Engineer: The target is the ubiquitin-like domain of Arabidopsis thaliana ubiquitin carboxyl-terminal hydrolase 6: PTVSVKWQKKVLDGIEIDVSLPPYVFKAQLYDLTGVPPERQKIMVKGGLLKDDGDWAAIGVKDGQKLMMMGTADEI

The starting binder is an antibody Fv, numbered sequentially along each chain: VH: QVQLQESGPGLVKPSQTLSLTCSFSGFSPSTSSITIGWIRQPSGKGLEWLAHIFWKDMKYYNPSLKSRLTISKDTSKNQVSLKITSVTAADTAVYFCAHLNVRYRSFDYWGQGTLVTVSS VL: DIQMTQSTSSLSASVGDRVTITCRASQSIDKRLNWYQQKPGKAVKLLIYYASTLQSGVPSRFSGSGSGTDYTLTISSLQQEDFATYFCQQDYALTPTFGQGTKLEIK

A model of the two together, with the target as the first chain:
């Protein structure tokens, strides 16, 4: 599925999630886009914060879903 | 059977660019999901992670070395390459490539390493 | 960066001994800690991931434990083939870092 992620005042559209891979890979993708490393990413999903080794099937992310991320980016 | 093999120049002069290649086999057909990292070990010292490259060509570098490192992959050849520019004697080490298992976040398969010596 | 410290650089022990190797992280890493074995002339081998889970094919005499900043690798009955250097490595951060290693020498 494809989602959007809101971080601070930015909205990142068209983020593809490969549900066969662990959420850690999704967090690494978000690091590439935002500079927020996975260990500082707080993303709310069904049932609480997204865990790096969580099960996408249990989370139930839908195509077009809007997610919120909090976290501080690395300095340049 | 998963196998990784490093290939490198053996000897490099100071200020030159060190180029390394990791050839790998025995993984499932999709190489875009395979994550390969580079780790080095100076003689008698510990292990230092350098870089890894994974899904959709995402690349991550050791921050202390980032300006000198370039990692890339050639999925048609099942190869990952690392370049280190402006080498000095401090870059003399055994260089390993290893597979990073993204689910367990561990380096589960390693090559045997290749020694690179930086000497005038 | 998260620094990993193995305070003991070298240990000597006899076959059959119980051996404990320690690793300390500069911050809490929530069990995101792996252990590796390095023998001369051989590829590095993953022993334990997530602090305590044995990698497939690793003998049950190896075990890991710990939480927060302090972690241990234990070999319950040392064998001659266990002569090696052991490294811890954190995977809590995207930038992995390794301990300096502990060389285990067998009499």
């Amino acid at each position: 599925p494809t989602v959007s992620v809101k971080w601070q005042k930015k909205v990142l559209d068209g983020i593809e999630i490969d549900v066969s891979l662990p959420p850690y890979v999704f967090k690494a993708q978000l690091y590439d886009l935002t500079g927020v490393p996975p260990e500082r990413q707080k993303i709310m999903v069904k049932g609480g914060l997204l865990k790096d080794d969580g099960d996408w099937a249990a989370i139930g992310v839908k195509d077009g879903q809007k997610l919120m991320m909090m976290g501080t980016a690395d300095e340049i | 059977q998963v196998q990784l093999q490093e290939s490198g120049p053996g000897l490099v002069k100071p200020s030159q660019t060190l180029s390394l290649t990791c050839s790998f086999s025995g993984f499932s057909p999709s190489t875009s999901s395979i994550t390969i990292g580079w780790i080095r070990q100076p003689s008698g010292k510990g292990l230092e992670w350098l870089a890894h490259i994974f899904w959709k060509d995402m690349k991550y570098y050791n921050p202390s070395l980032k300006s000198r490192l370039t990692i890339s992959k050639d999925t048609s050849k099942n190869q990952v390459s690392l370049k280190i520019t402006s080498v000095t004697a401090a870059d003399t080490a055994v260089y390993f490539c290893a597979h990073l298992n993204v689910r367990y976040r561990s380096f589960d398969y390693w090559g045997q390493g290749t020694l690179v010596t930086v000497s005038s | 960066d998260i620094q990993m410290t193995q305070s003991t650089s070298s240990l000597s022990a006899s076959v059959g001994d119980r051996v404990t190797i320690t690793c300390r992280a500069s911050q809490s890493i929530d069990k995101r800690l792996n252990w590796y074995q390095q023998k001369p002339g051989k590829a590095v081998k993953l022993l334990i991931y997530y602090a305590s889970t044995l990698q497939s094919g690793v003998p049950s005499r190896f075990s890991g434990s710990g939480s927060g900043t302090d972690y241990t690798l234990t070999i319950s009955s040392l064998q001659q083939e266990d002569f090696a250097t052991y490294f811890c490595q954190q995977d809590y951060a995207l930038t992995p870092t390794f301990g300096q290693g502990t060389k285990l020498e067998i009499k």

Where does it sit?

Analyst: On a helical face and its neighboring loops. I'll mark binder residues VH or VL and leave target residues unprefixed. L21, P22, Y24, V25, A28, Y31 and P38 form a largely hydrophobic patch, edged by the acids E16, D32, E39 and D52. CDR-H2, CDR-H3 and CDR-L3 cover it. The structures and binding effects are all computed, so treat them as plausible estimates rather than measurements.

Engineer: VH F54 rests against A28, and VH K56 forms a salt bridge with E16. How does VH F54→M with VH K56→N compare with the start?

Analyst: It probably underperforms by a wide margin, so the start remains the incumbent. No reliable pose emerges. Losing the rigid ring, the charge pair or both could be responsible.

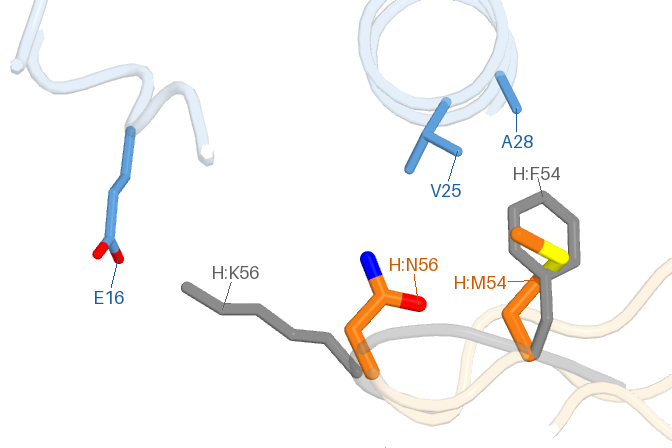
VH F54→M and K56→N overlaid on the earlier pose near E16, V25 and A28, with old side chains gray, new ones orange and target residues blue. These views use one predicted model apiece and draw its polar contacts as dashes; the text follows the consensus of the predictions, so the two can differ.

Engineer: VH Y60 touches A28 and Y31 and hydrogen-bonds to the A28 backbone, while VL L94 meets Y31 and P38. Would VH Y60→I with VL L94→I leave binding unaffected?

Analyst: No, predicted binding rises, and this mutant becomes the incumbent. VH I60 keeps only Y31, while VL I94 holds Y31 and P38 and adds Y24. Compact branched side chains may fit around Y31 well enough to offset the lost hydrogen bond, though neither mutation can be credited alone.

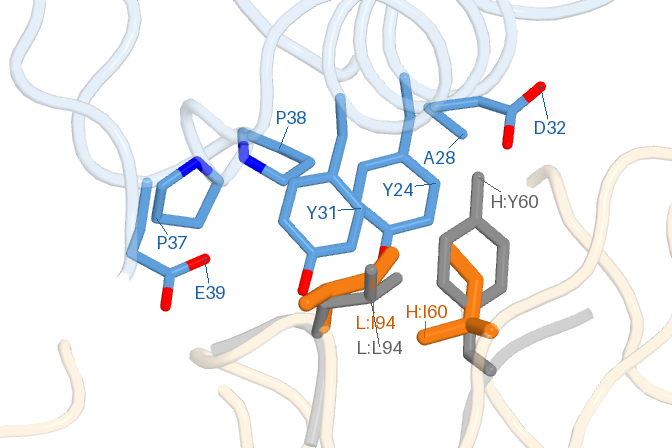
VL L94→I and VH Y60→I beside Y24, A28, Y31 and P38.

Engineer: VH R103 lies against P22. Is VH R103→W an upgrade or a downgrade?

Analyst: A predicted upgrade, and it carries forward. Tryptophan keeps P22 and reaches L21 too. Its broad ring probably covers this nonpolar stretch of loop better than a flexible, charged arginine.

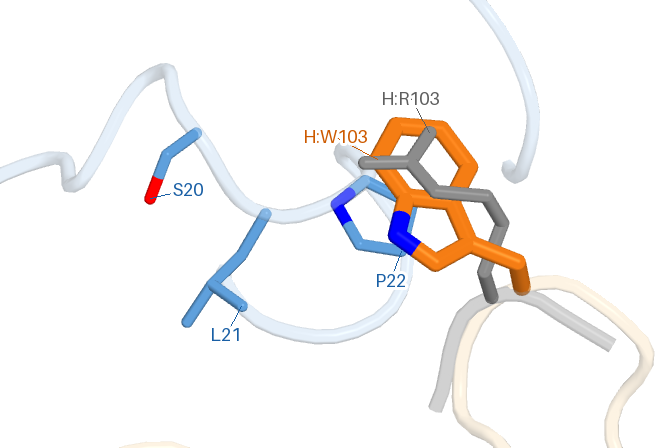
VH R103→W beside S20, L21 and P22.

Engineer: VL A93 only grazes E39. How does VL A93→S look for binding?

Analyst: Unremarkable, with predicted binding about unchanged, so the incumbent stays. Serine also just brushes E39, and its hydroxyl apparently adds little here.

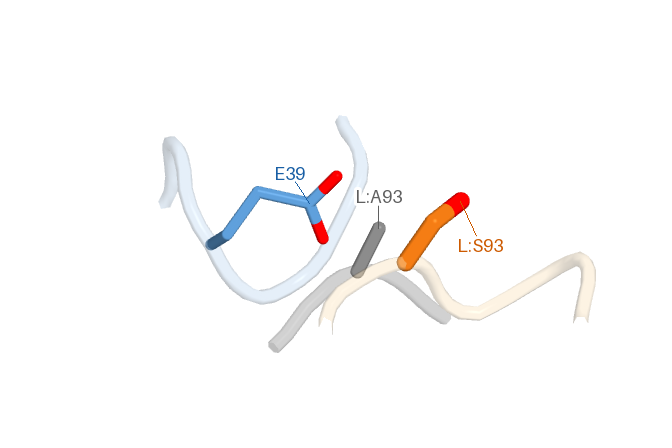
VL A93→S next to E39.

Engineer: VH M58 now touches Q29, and VH V102 meets P22 and V25. VL I94 contacts Y24, Y31 and P38, its backbone hydrogen-bonding to E39. If we introduce VH M58→E, VH V102→L and VL I94→V, should we expect improvement?

Analyst: No, expect a decline, so none is kept. Both new VH residues retain their partners, but VL V94 loses Y24, and VH W55 slips off E16 and D18. Valine's shorter reach may hurt, as may a glutamate near acidic D32, but the effects aren't separable.

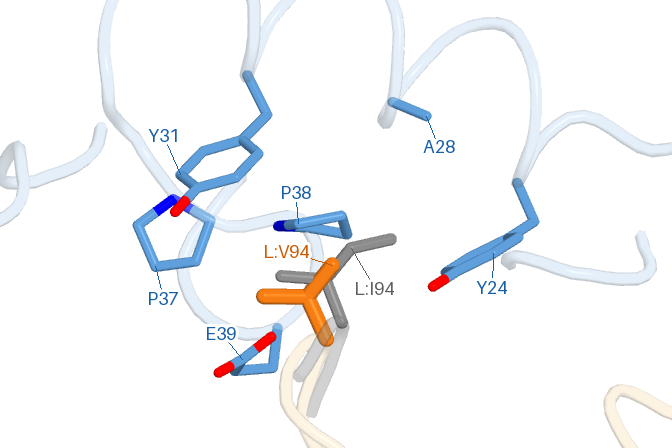
VL I94→V among Y24, Y31, P38 and E39.

Engineer: VH R105 leans on Y24 and makes a salt bridge with D52. Evaluate VH R105→Y against the incumbent.

Analyst: It probably underperforms badly, and it is dropped. The mutant has no dependable placement on the target. Tyrosine cannot replace the positive charge facing D52, which suggests that this arginine is an anchor.

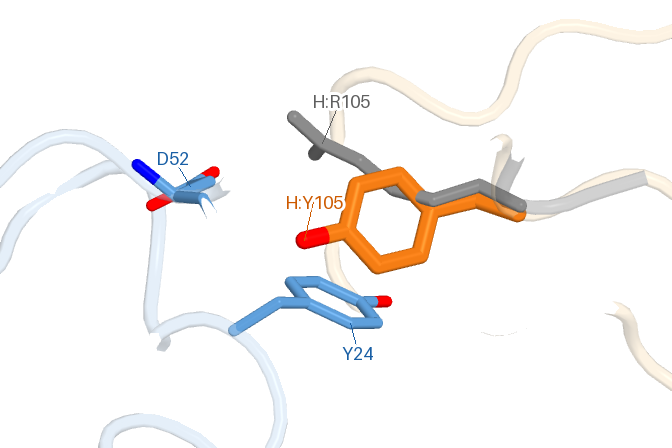
VH R105→Y overlaid on the earlier pose beside Y24 and D52.

Engineer: Take VH R105→Y with VL A93→N, at the fringe of E39, and VL I94→Y, where isoleucine meets Y24, Y31 and P38. Is it true that binding would be unaffected?

Analyst: No, modelled binding drops sharply, and the incumbent stands. Again the pose is uncertain. Losing the arginine could account for that by itself, so we learn little about the VL mutations.

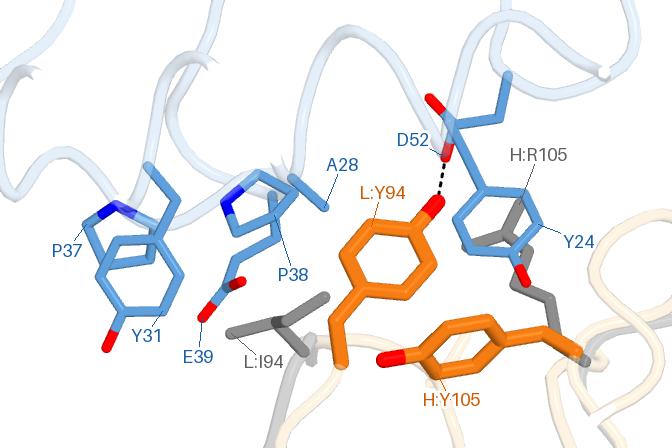
VL I94→Y and VH R105→Y with Y24, Y31, P38 and D52.

Engineer: VH W55 covers E16, D18, L21 and Q29, and VH W103 covers L21 and P22. Is combining VH W55→R, W103→Y and R105→Y an upgrade or a downgrade?

Analyst: A large predicted downgrade, and it isn't adopted. The antibody lands in a different pose. VH R55 pairs with D32 and hydrogen-bonds to the Y31 backbone, VH Y103 lies along the tail from A73 to I76, and VH Y105 meets K10 and L33. These new contacts apparently can't make up for leaving the original arrangement.

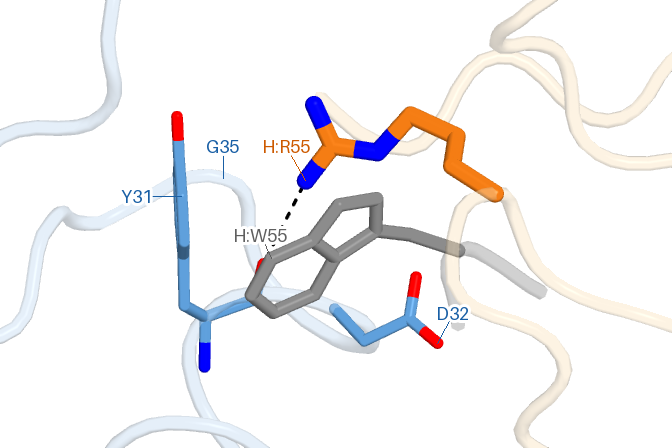
VH W55→R near Y31, D32 and G35, with the earlier binder superimposed on the mutant's pose.

Engineer: VH M58 contacts Q29, and VL Y92 lies against E39. How does VH M58→L with VL Y92→W look?

Analyst: Promising: computed binding improves, making this the incumbent. VH L58 spans A28, Q29 and D32, although VH F54 loses A28. VL W92 simply keeps E39. Leucine may sit more snugly against the helix, but this pair alone doesn't establish which mutation helps.

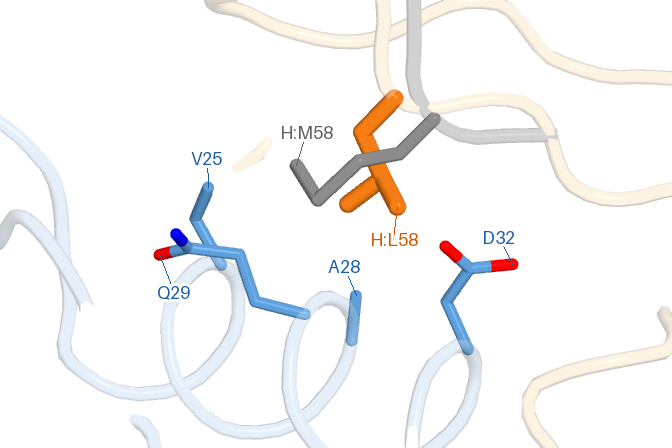
VH M58→L beside V25, A28, Q29 and D32.

Engineer: VH W103 rests on L21 and P22, while VL A93 skims Y24 and E39. Should we expect VH W103→K with VL A93→V to improve the binder?

Analyst: No, expect a steep decline, so both are discarded. Lysine loses L21 and hardly reaches P22. VL V93 takes up contact with E39 as VL W92 loses it, and VL I94 gains A28. Uncovering the nonpolar loop is a likely cost, though valine may contribute.

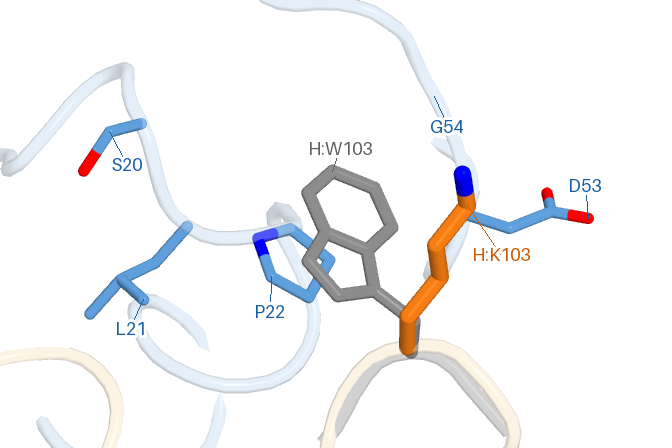
VH W103→K near L21, P22 and D53.

Engineer: VH L58 spans A28, Q29 and D32. VL I94 touches Y24, Y31 and P38, with its backbone bond to E39. Evaluate VH L58→H with VL I94→P.

Analyst: It probably underperforms the incumbent, which stays. Histidine trades A28 for L33 and hydrogen-bonds to D32, as does the VH K59 backbone, while VH F54 regains A28. Proline trades Y24 for P37 and, lacking a backbone NH, loses the E39 bond. Those losses may outweigh the added polar contacts.

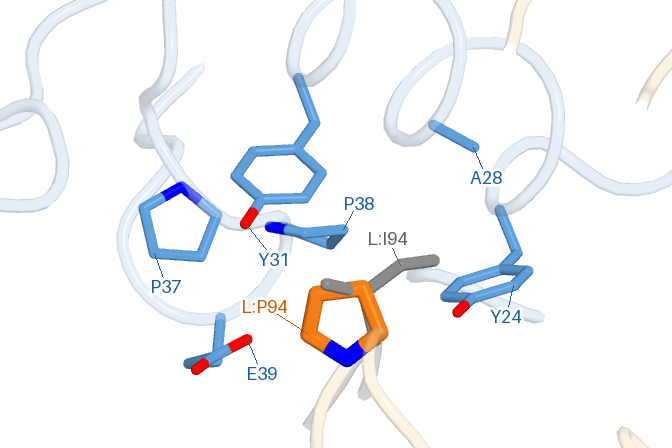
VL I94→P among Y24, Y31, P37, P38 and E39.

Engineer: VL W92 sits against E39, which VL A93 only brushes. Is it true that VL W92→Y with VL A93→S would leave binding unaffected?

Analyst: Yes, essentially unaffected in the prediction, so the incumbent remains. Tyrosine keeps E39, and serine stays marginal. Since serine alone also looks neutral, tryptophan seems unnecessary here, which points to VH L58 as the source of the earlier gain.

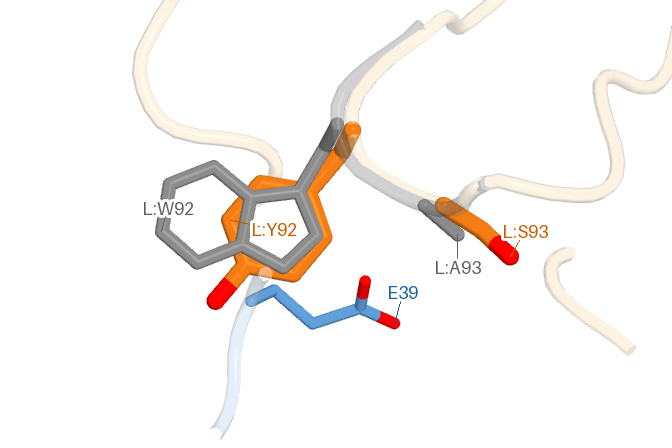
VL W92→Y and A93→S beside E39.

Engineer: VH W55 lies across E16, D18, L21 and Q29, and VL W92 meets E39. Is VH W55→S with VL W92→N an upgrade or a downgrade?

Analyst: Neither; it is a predicted sideways move and isn't carried forward. Serine has no stable contact, asparagine scarcely reaches E39, and VH K56 loses its E16 salt bridge, while VH F54 regains A28. The contacts don't explain why so much loss costs so little.

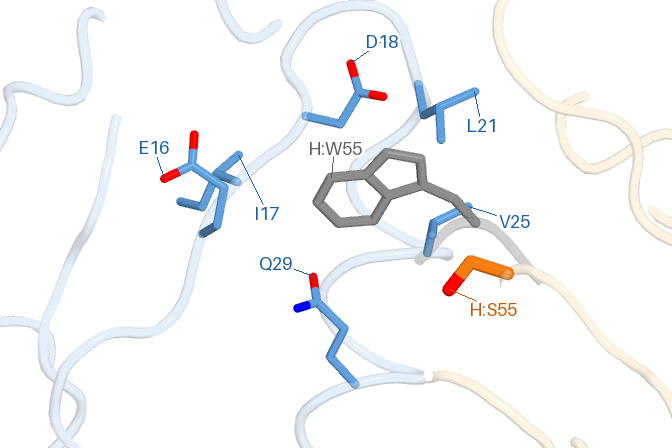
VH W55→S near E16, D18, L21 and Q29.

Engineer: VH K59 only grazes D32. How does VH K59→G look together with VL W92→Y and VL A93→S, the pair beside E39?

Analyst: Promising: modelled binding improves, and all three enter the incumbent. Their own contacts change little. Elsewhere, VH F54 gains Y24 and A28 and VH W103 gains D53, while VL I94 loses Y24. VH R105 fits less closely against D52 but keeps the salt bridge. Because the VL pair alone looks neutral, glycine is the likely cause, perhaps by letting CDR-H2 settle differently.

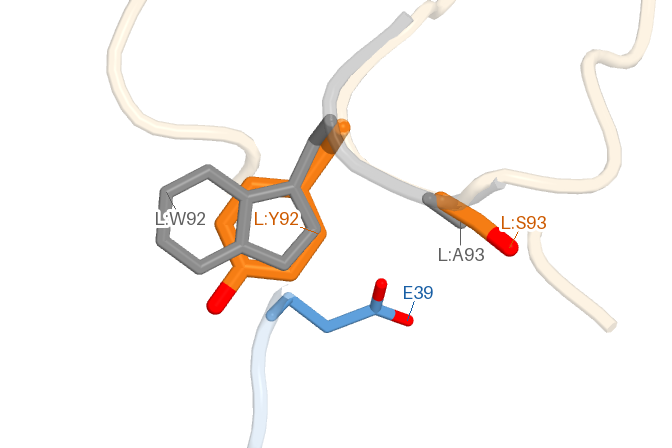
VL W92→Y and A93→S shown with E39.

Engineer: VH R105 still touches Y24 and pairs with D52. If we introduce VH R105→S, should we expect improvement?

Analyst: No, expect a large decline, so arginine stays. Serine loses D52 and only skims Y24, and a new hydrogen bond from VL S93 to E39 doesn't compensate. With both tyrosine and serine faring poorly, this position probably needs reach and positive charge together.

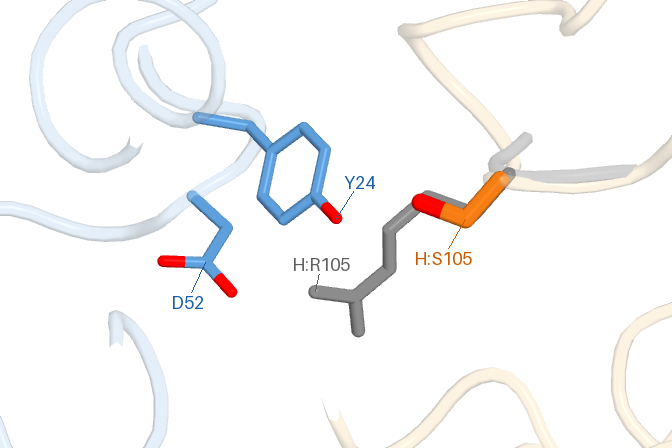
VH R105→S beside Y24 and D52.

Engineer: VH I60 contacts Y31, and VL Y92 contacts E39. How does VH I60→P with VL Y92→F compare with the incumbent?

Analyst: It probably underperforms severely, and neither is kept. Phenylalanine retains E39, but proline nearly loses Y31. VH W55 also loses I17, VH L58 loses A28 and VH W103 loses D53. Proline may distort CDR-H2, although its effect isn't isolated.

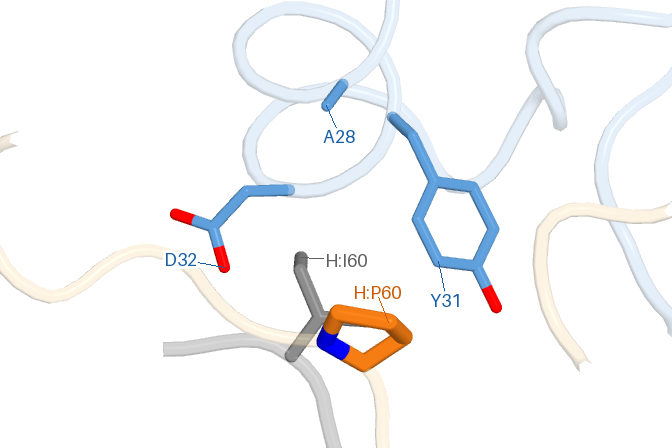
VH I60→P near A28, Y31 and D32.

Engineer: Which design comes out best overall?

Analyst: The one carrying VH M58→L, K59→G, Y60→I and R103→W, plus VL A93→S and L94→I, with VL Y92 restored. It has a confidently modelled interface and is predicted to bind far better than the start: VH: QVQLQESGPGLVKPSQTLSLTCSFSGFSPSTSSITIGWIRQPSGKGLEWLAHIFWKDLGIYNPSLKSRLTISKDTSKNQVSLKITSVTAADTAVYFCAHLNVWYRSFDYWGQGTLVTVSS VL: DIQMTQSTSSLSASVGDRVTITCRASQSIDKRLNWYQQKPGKAVKLLIYYASTLQSGVPSRFSGSGSGTDYTLTISSLQQEDFATYFCQQDYSITPTFGQGTKLEIK

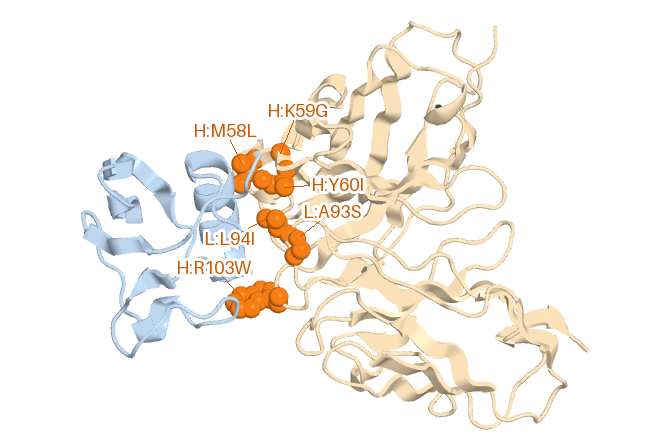
The whole final complex, with the target pale blue, the binder pale orange and side chains that differ from the start as orange spheres.

Engineer: So what does this target want from a binder?

Analyst: The predictions favor hydrophobic coverage anchored by a long, positive side chain, VH R105, at Y24 and D52. They favor a broad aromatic at VH 103 over L21 and P22, and branched aliphatics along the helical face: VH L58 at A28 and Q29, VH I60 at Y31, and VL I94 at Y31 and P38. VH F54 and V102 complete that coverage, though neither is tested alone, and glycine at VH 59 seems to help indirectly.

The edge looks more tolerant: VL 92 takes tyrosine or tryptophan, VL 93 takes alanine or serine, and VH W55 and the E16 salt bridge appear dispensable in one combination. Above all, the predictions argue against replacing VH R105. Less certainly, since these mutations come in groups, they disfavor lysine at VH 103, polar residues at VH 58, proline at VH 60 or VL 94, and giving up VH F54 and K56 together.